The target was staphylococcal respiratory response protein A from Eubacteriales, in a sequence that may represent one domain of the protein.

Target sequence: MEPPAAKHTLTIPGLELHLRKQTVKWQGQPLHLTHLEFFTLAYLARHPGWIFTQEQIYEAVWHEFPEDCGAAVVNIISQLRRKMGPGNPIRTVPHSGYKFELPSAD

The starting design was a three-helix minibinder of 77 residues: MLSEREIKRRLYAPMREIYRLFDEDAENSPAGDRRFRELLREAYPYARQLARAQRAAGRDDPGAQVLAELIAMLAQQ

The two are predicted to dock like this:
């Protein structure tokens, strides 16, 4: 029996995010993220494969209208990639933005 | 009728305050938890209104959709 979708939890293969607690497990290991890093990851992971521009990410995560936002977003993505390691799911789509790539079915 | 920009202002302000609660780890106290829920209650109607306004205008803006979905997940309790 699968319980109803757990409240406050976003779960996809390899990743579990608890939105209220701001806790994350990646490949079974907890990650320590700032709230900006956490919500950026949650934002991208909500719909794997969807491409979001730097402006879309900035506005949704910082809760501010975008202005000169590229460096801030690049820095957060870099920190996420560093913390998640070389198998991380965050992909740059040249000239378009970023996406969360689902792990391939094995 | 509120403009999309004004809807965003009313959405973003309580969400930024939620971040301050997280920074201070204040949401784990009874008072902080009440404030957190109060801020979500303030933000959630505007998140829904934003998503509806963009859909009614025929704009394909997945960024606003995802934000509204995350806020809705946070507001469930």

The site on the target ran across helices bearing F39, Y43, R46 and E59, and took in loops bearing L19, R20, W50, F52 and H63 to F65. All structures and binding effects described here, however plausible, were computed rather than measured. Each trial edited the baseline, the best design up to that point.

## Trial 1: R16F+L67W

R16F+L67W seemed to diminish predicted affinity greatly. Binder R16 had hydrogen-bonded to the backbone of target H63, which F16 only grazed. In helix 3, binder L67 had rested against target A60, and the larger W67 also reached E59 and H63. The lost bond or the added bulk could have been responsible.

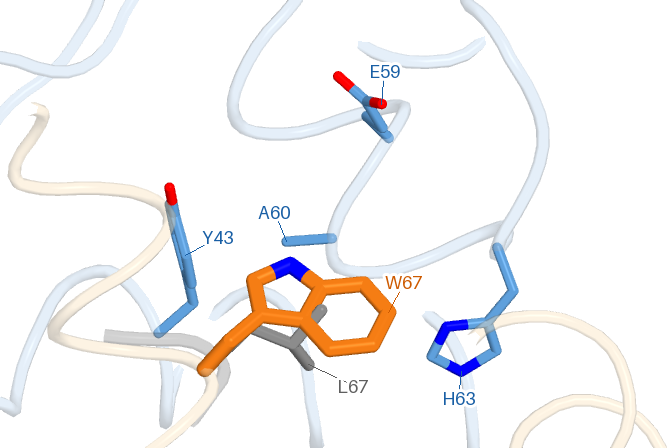
L67W beside target Y43, E59, A60 and H63, with the old side chain gray, the new one orange and target residues blue. These views use one predicted model apiece and draw its polar contacts as dashes; some don't hold up in repeat predictions, and the text doesn't count them.

## Trial 2: D60N

Compared with the baseline, the binder carrying D60N showed essentially no change in predicted affinity. Neither side chain at this loop position made steady contact with the target, which probably explained why the charge was dispensable.

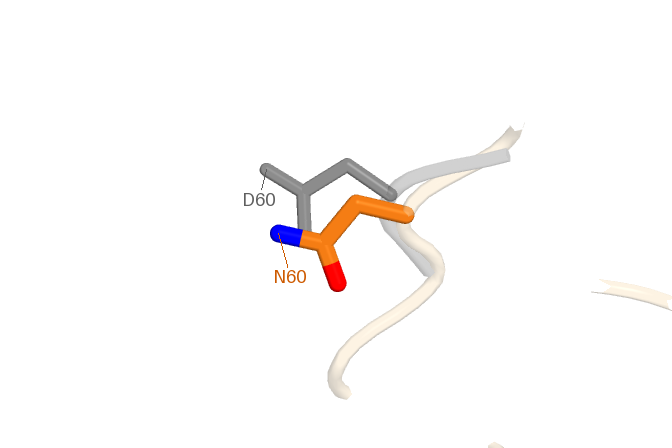
D60N, with no target residue near enough to draw.

## Trial 3: R16Q

R16Q appeared to have little effect on modelled binding. Like arginine, glutamine donated a hydrogen bond from helix 1 to the backbone of target H63. A neutral donor therefore seemed to serve as well as a charged one.

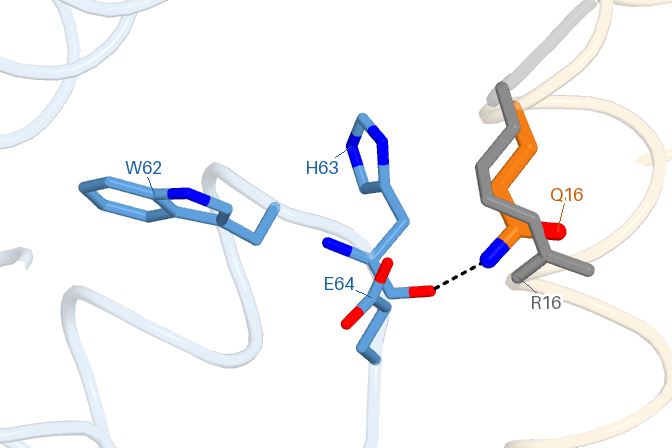
R16Q near target W62, H63 and E64.

## Trial 4: Y12L+R16K

Y12L+R16K seemed to reduce predicted affinity sharply. Binder Y12, in helix 1, had hydrogen-bonded to target E59 and lain against E59, H63, E64 and F65, whereas the smaller leucine touched only H63 and E64. Binder K16 traded the bond to the H63 backbone for a salt bridge with target E64, which apparently could not offset the combined losses.

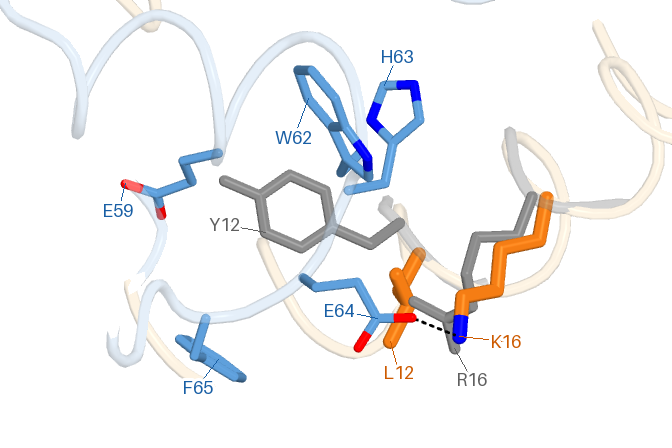
Y12L+R16K with target E59, W62, H63, E64 and F65.

## Trial 5: Q76R

Relative to the baseline, the binder carrying Q76R had about the same computed affinity. This residue, near the binder's C-terminus, hydrogen-bonded to target H8 through its backbone, so the bond survived the change of side chain.

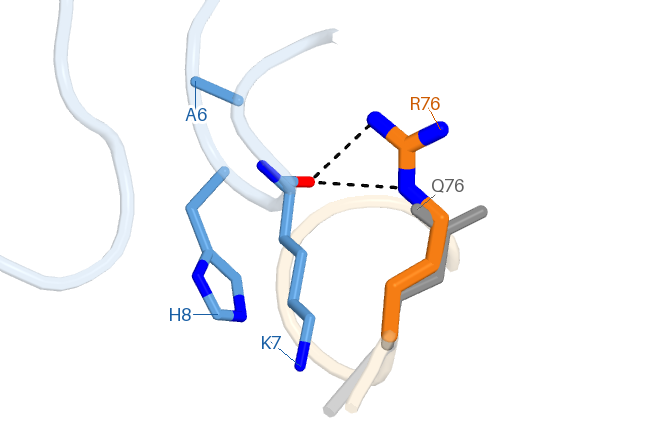
Q76R beside target A6, K7 and H8.

## Trial 6: L70E

L70E appeared to impair modelled binding severely. From helix 3, leucine had sat against target L19, A42 and Y43, while glutamate lay against F39 and R46 without forming a salt bridge. Binder Q65 and V66 also lost contact with target W50, and binder Y19 lost its bond to the backbone of target V61. The likely cause was the cost of stripping water from a carboxylate on a largely nonpolar surface.

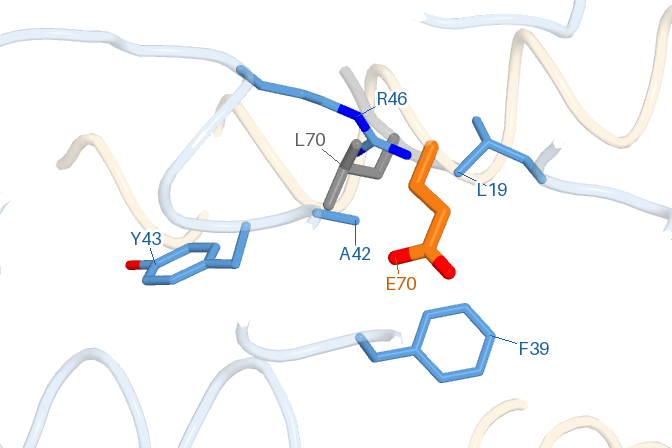
L70E among target L19, F39, A42, Y43 and R46.

## Trial 7: Q65A+V66L+M73Q+L74S

Q65A+V66L+M73Q+L74S seemed to lower predicted affinity drastically, and the complex could not be modelled reliably. In the baseline, binder Q65 had touched target W50, and binder V66 had nestled among Y43, R46, W50 and F52. Further along helix 3, M73 and L74 had covered target L19, with M73 also reaching L10. Making that pair polar plausibly weakened hydrophobic contact, but no edit could be singled out.

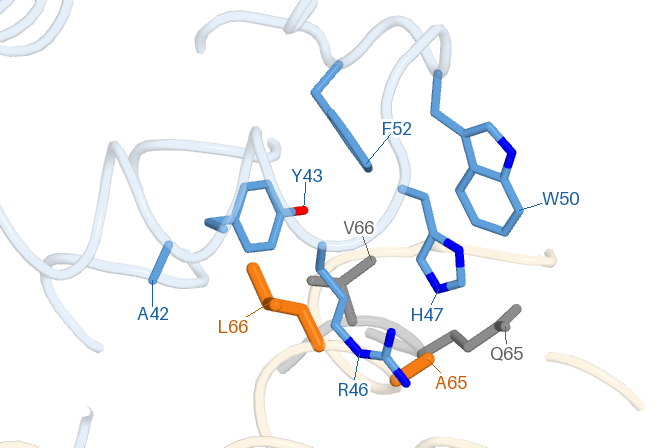
V66L and Q65A superposed on the earlier pose, near target Y43, R46, W50 and F52.

## Trial 8: A26P

Against the baseline, the binder carrying A26P showed a gain in predicted affinity, and the edit was carried forward. Neither residue touched the target steadily, so the contacts did not explain the result. Proline restricts backbone rotation and may have stiffened the loop after helix 1.

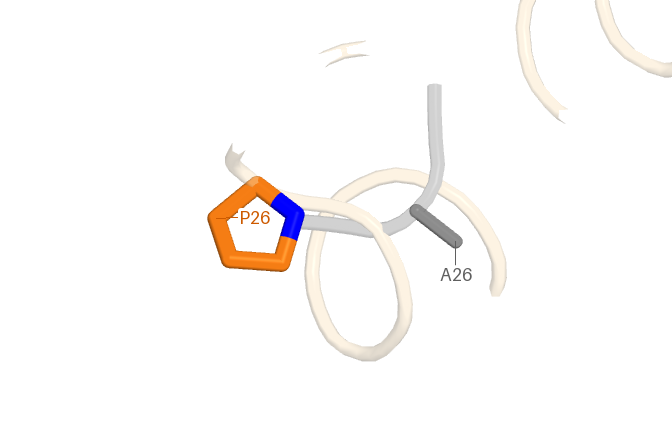
A26P, with the two binders superposed and no target residue near enough to draw.

## Trial 9: Y12E

Y12E appeared to weaken modelled binding greatly, leaving no dependable pose. The edit removed the ring that had spanned target E59, H63, E64 and F65, along with the hydroxyl able to bond to E59. It also introduced a negative charge where those two target glutamates would probably repel it. As a lone edit, it tied the loss directly to position 12.

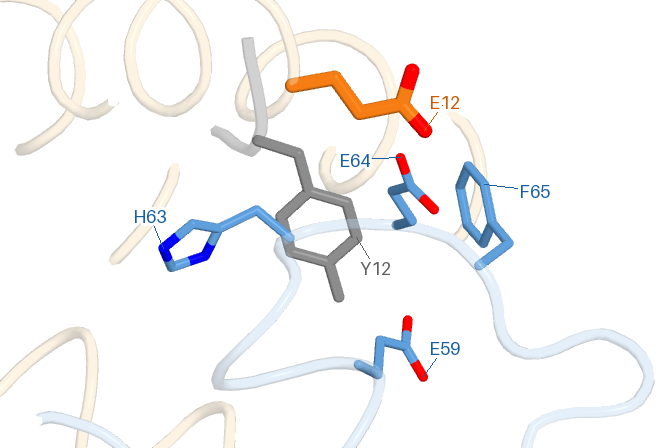
Y12E superposed on the earlier pose, beside target E59, H63, E64 and F65.

## Trial 10: Y19F+P62R

Y19F+P62R seemed to enhance predicted affinity, and both edits joined the baseline. In helix 1, F19 still met target L36, F39 and H63, but lacked the tyrosine's contact with H35 and its hydrogen bonds to H63 and the V61 backbone. In helix 3, R62 leaned on target W50 as proline had, and the bond to target Q56 passed from binder D61 to D60. The tyrosine hydroxyl was apparently dispensable, although the contacts did not reveal which edit helped.

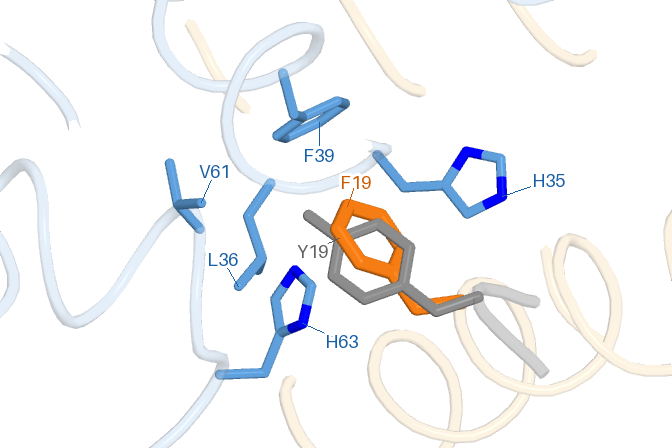
Y19F with target H35, L36, F39, V61 and H63.

## Trial 11: R5K+F19E+D60N+L70K

In comparison to the baseline, the binder carrying R5K+F19E+D60N+L70K showed a large loss of predicted affinity, and its placement became uncertain. Binder R5 had touched target F65, and binder D60 had bonded to Q56. The harsher edits put charges at positions 19 and 70, both of which had lain against target F39 and its neighbours. Burying those charges was a plausible cause, consistent with L70E, though neither was isolated here.

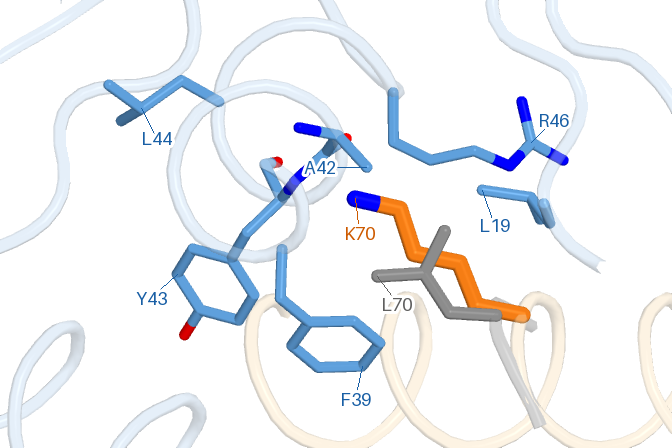
L70K superposed on the earlier pose, near target L19, F39, A42, Y43 and R46.

## Trial 12: F19S+F22L+F36L+V66T

F19S+F22L+F36L+V66T appeared to improve modelled binding, and all four edits were retained. Binder S19 gave up the ring's contacts with target L36 and F39 but hydrogen-bonded to H35 and H63. Binder L22, in place of a ring against target Q22 and H35, covered F39 and made a backbone hydrogen bond with Q22.

In helix 2, binder L36 kept the contact with target R20. Binder T66, branched like valine, stayed against target Y43, R46 and F52 and exchanged W50 for H47. Binder M15 also gained a backbone bond to target H63. Smaller side chains may have allowed a closer fit with more hydrogen bonding, but the gain belonged to the set as a whole.

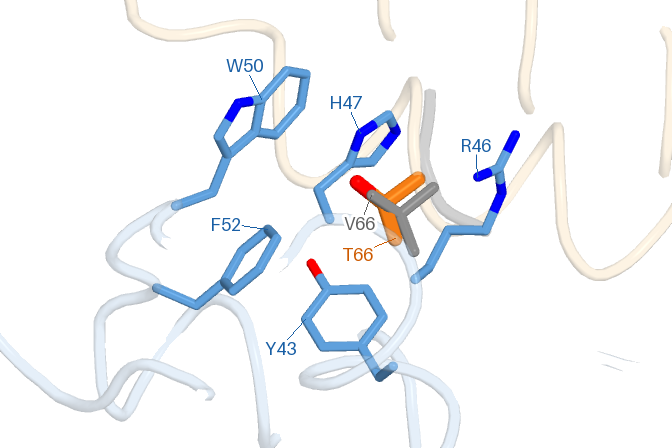
V66T among target Y43, R46, H47, W50 and F52.

## Trial 13: L70M

L70M seemed to leave predicted affinity intact and was not adopted. Leucine by now lay against target Y43 and R46, whereas methionine met F39, A42 and Y43, and binder M15 lost its backbone bond to target H63. Taken with the charged variants, this suggested that nonpolar character mattered more than exact shape.

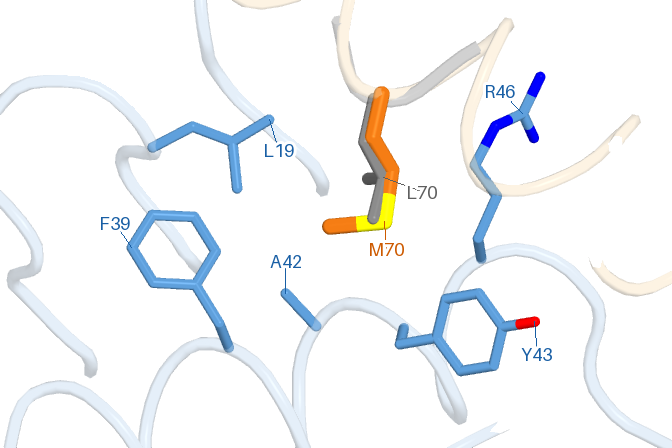
L70M near target L19, F39, A42, Y43 and R46.

## Trial 14: Y12M+L40S

Compared with the baseline, the binder carrying Y12M+L40S showed a loss of computed affinity. Methionine preserved the packing against target E59, H63 and E64 and reached F65, but the hydrogen bond to E59 disappeared. Binder position 40 made no steady target contact in either form, though serine may have loosened the binder's own packing around helix 2. Binder L22 and L36 also lost contact with target F39 and R20, respectively. Either edit could have contributed.

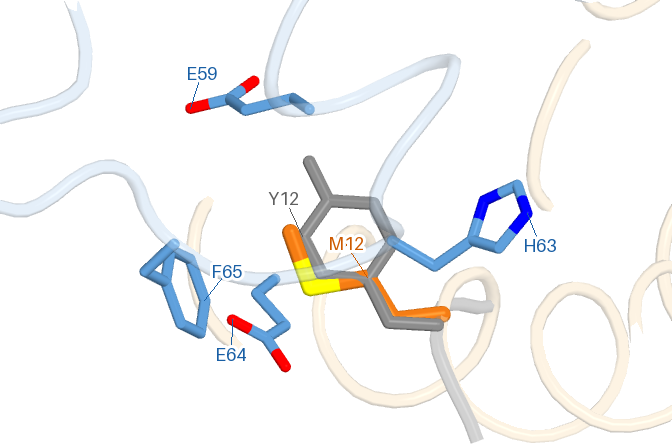
Y12M beside target E59, H63, E64 and F65.

## Trial 15: N28D

N28D appeared to make little difference to modelled binding. The binder's loop asparagine had only brushed target R20, and aspartate made no lasting contact, so the opposite charges never formed a steady salt bridge.

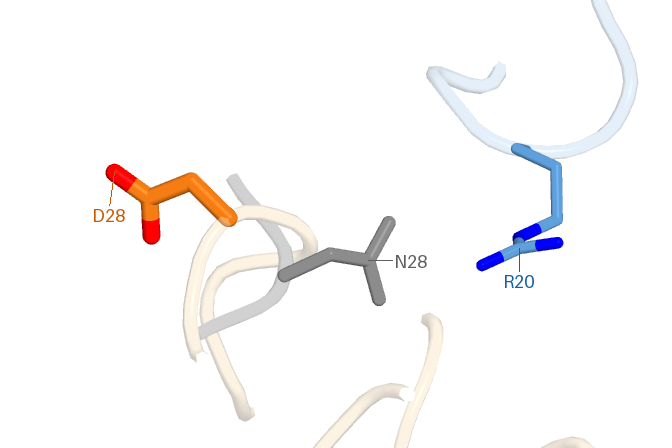
N28D near target R20.

## Trial 16: Y12K+Q65R

Y12K+Q65R seemed to diminish predicted affinity. Binder K12 touched target H63 and formed a salt bridge with E64, but lost the tyrosine's hold on E59. The bonds from binder M15 and R16 to target H63 vanished too. Binder position 65 only skimmed target W50 before and after, so position 12 was the likelier cause.

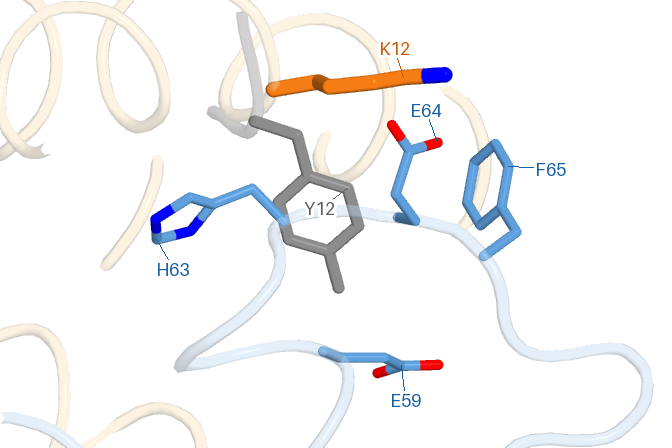
Y12K with target E59, H63, E64 and F65.

## What the target wanted from a binder

The best design came from trial 12 and differed from the start by Y19S+F22L+A26P+F36L+P62R+V66T. It had a confidently modelled interface and was predicted to bind far better than the starting design.

Final sequence: MLSEREIKRRLYAPMREISRLLDEDPENSPAGDRRLRELLREAYPYARQLARAQRAAGRDDRGAQTLAELIAMLAQQ

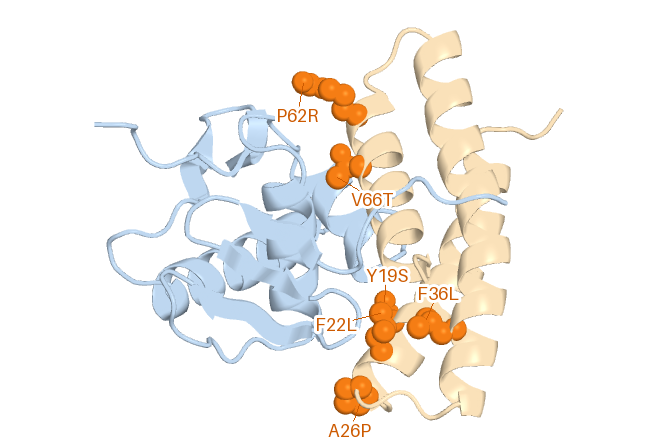
The final complex, with the target pale blue, the binder pale orange and side chains changed from the start as orange spheres.

On helix 1, the predictions favored tyrosine at binder position 12, where it both packed against the target's H63 region and hydrogen-bonded to E59. Every variant that replaced it fared worse. Position 16 accepted arginine or glutamine as a donor to the H63 backbone. Serine at 19, bonding to target H35 and H63, was favored together with leucines at 22 and 36 and threonine at 66. Proline was preferred at loop position 26, away from the interface.

On helix 3, the predictions favored leucine or methionine at position 70, against target Y43, and were compatible with a compact, branched residue at 66. Binder M73 and L74 supplied nonpolar cover for target L19, though neither was tested alone. The salt bridges from binder K8, D33 and E69 to target E59, R20 and R46 were present in both the starting and final designs but were never probed.

The predictions argued most directly against glutamate at positions 12 and 70. From combined edits only, they also cautioned against lysine at those positions, a charge at 19, added bulk at 67, polar residues at 73 and 74, and trading the hydrogen bonds of positions 12 and 16 for a salt bridge to target E64.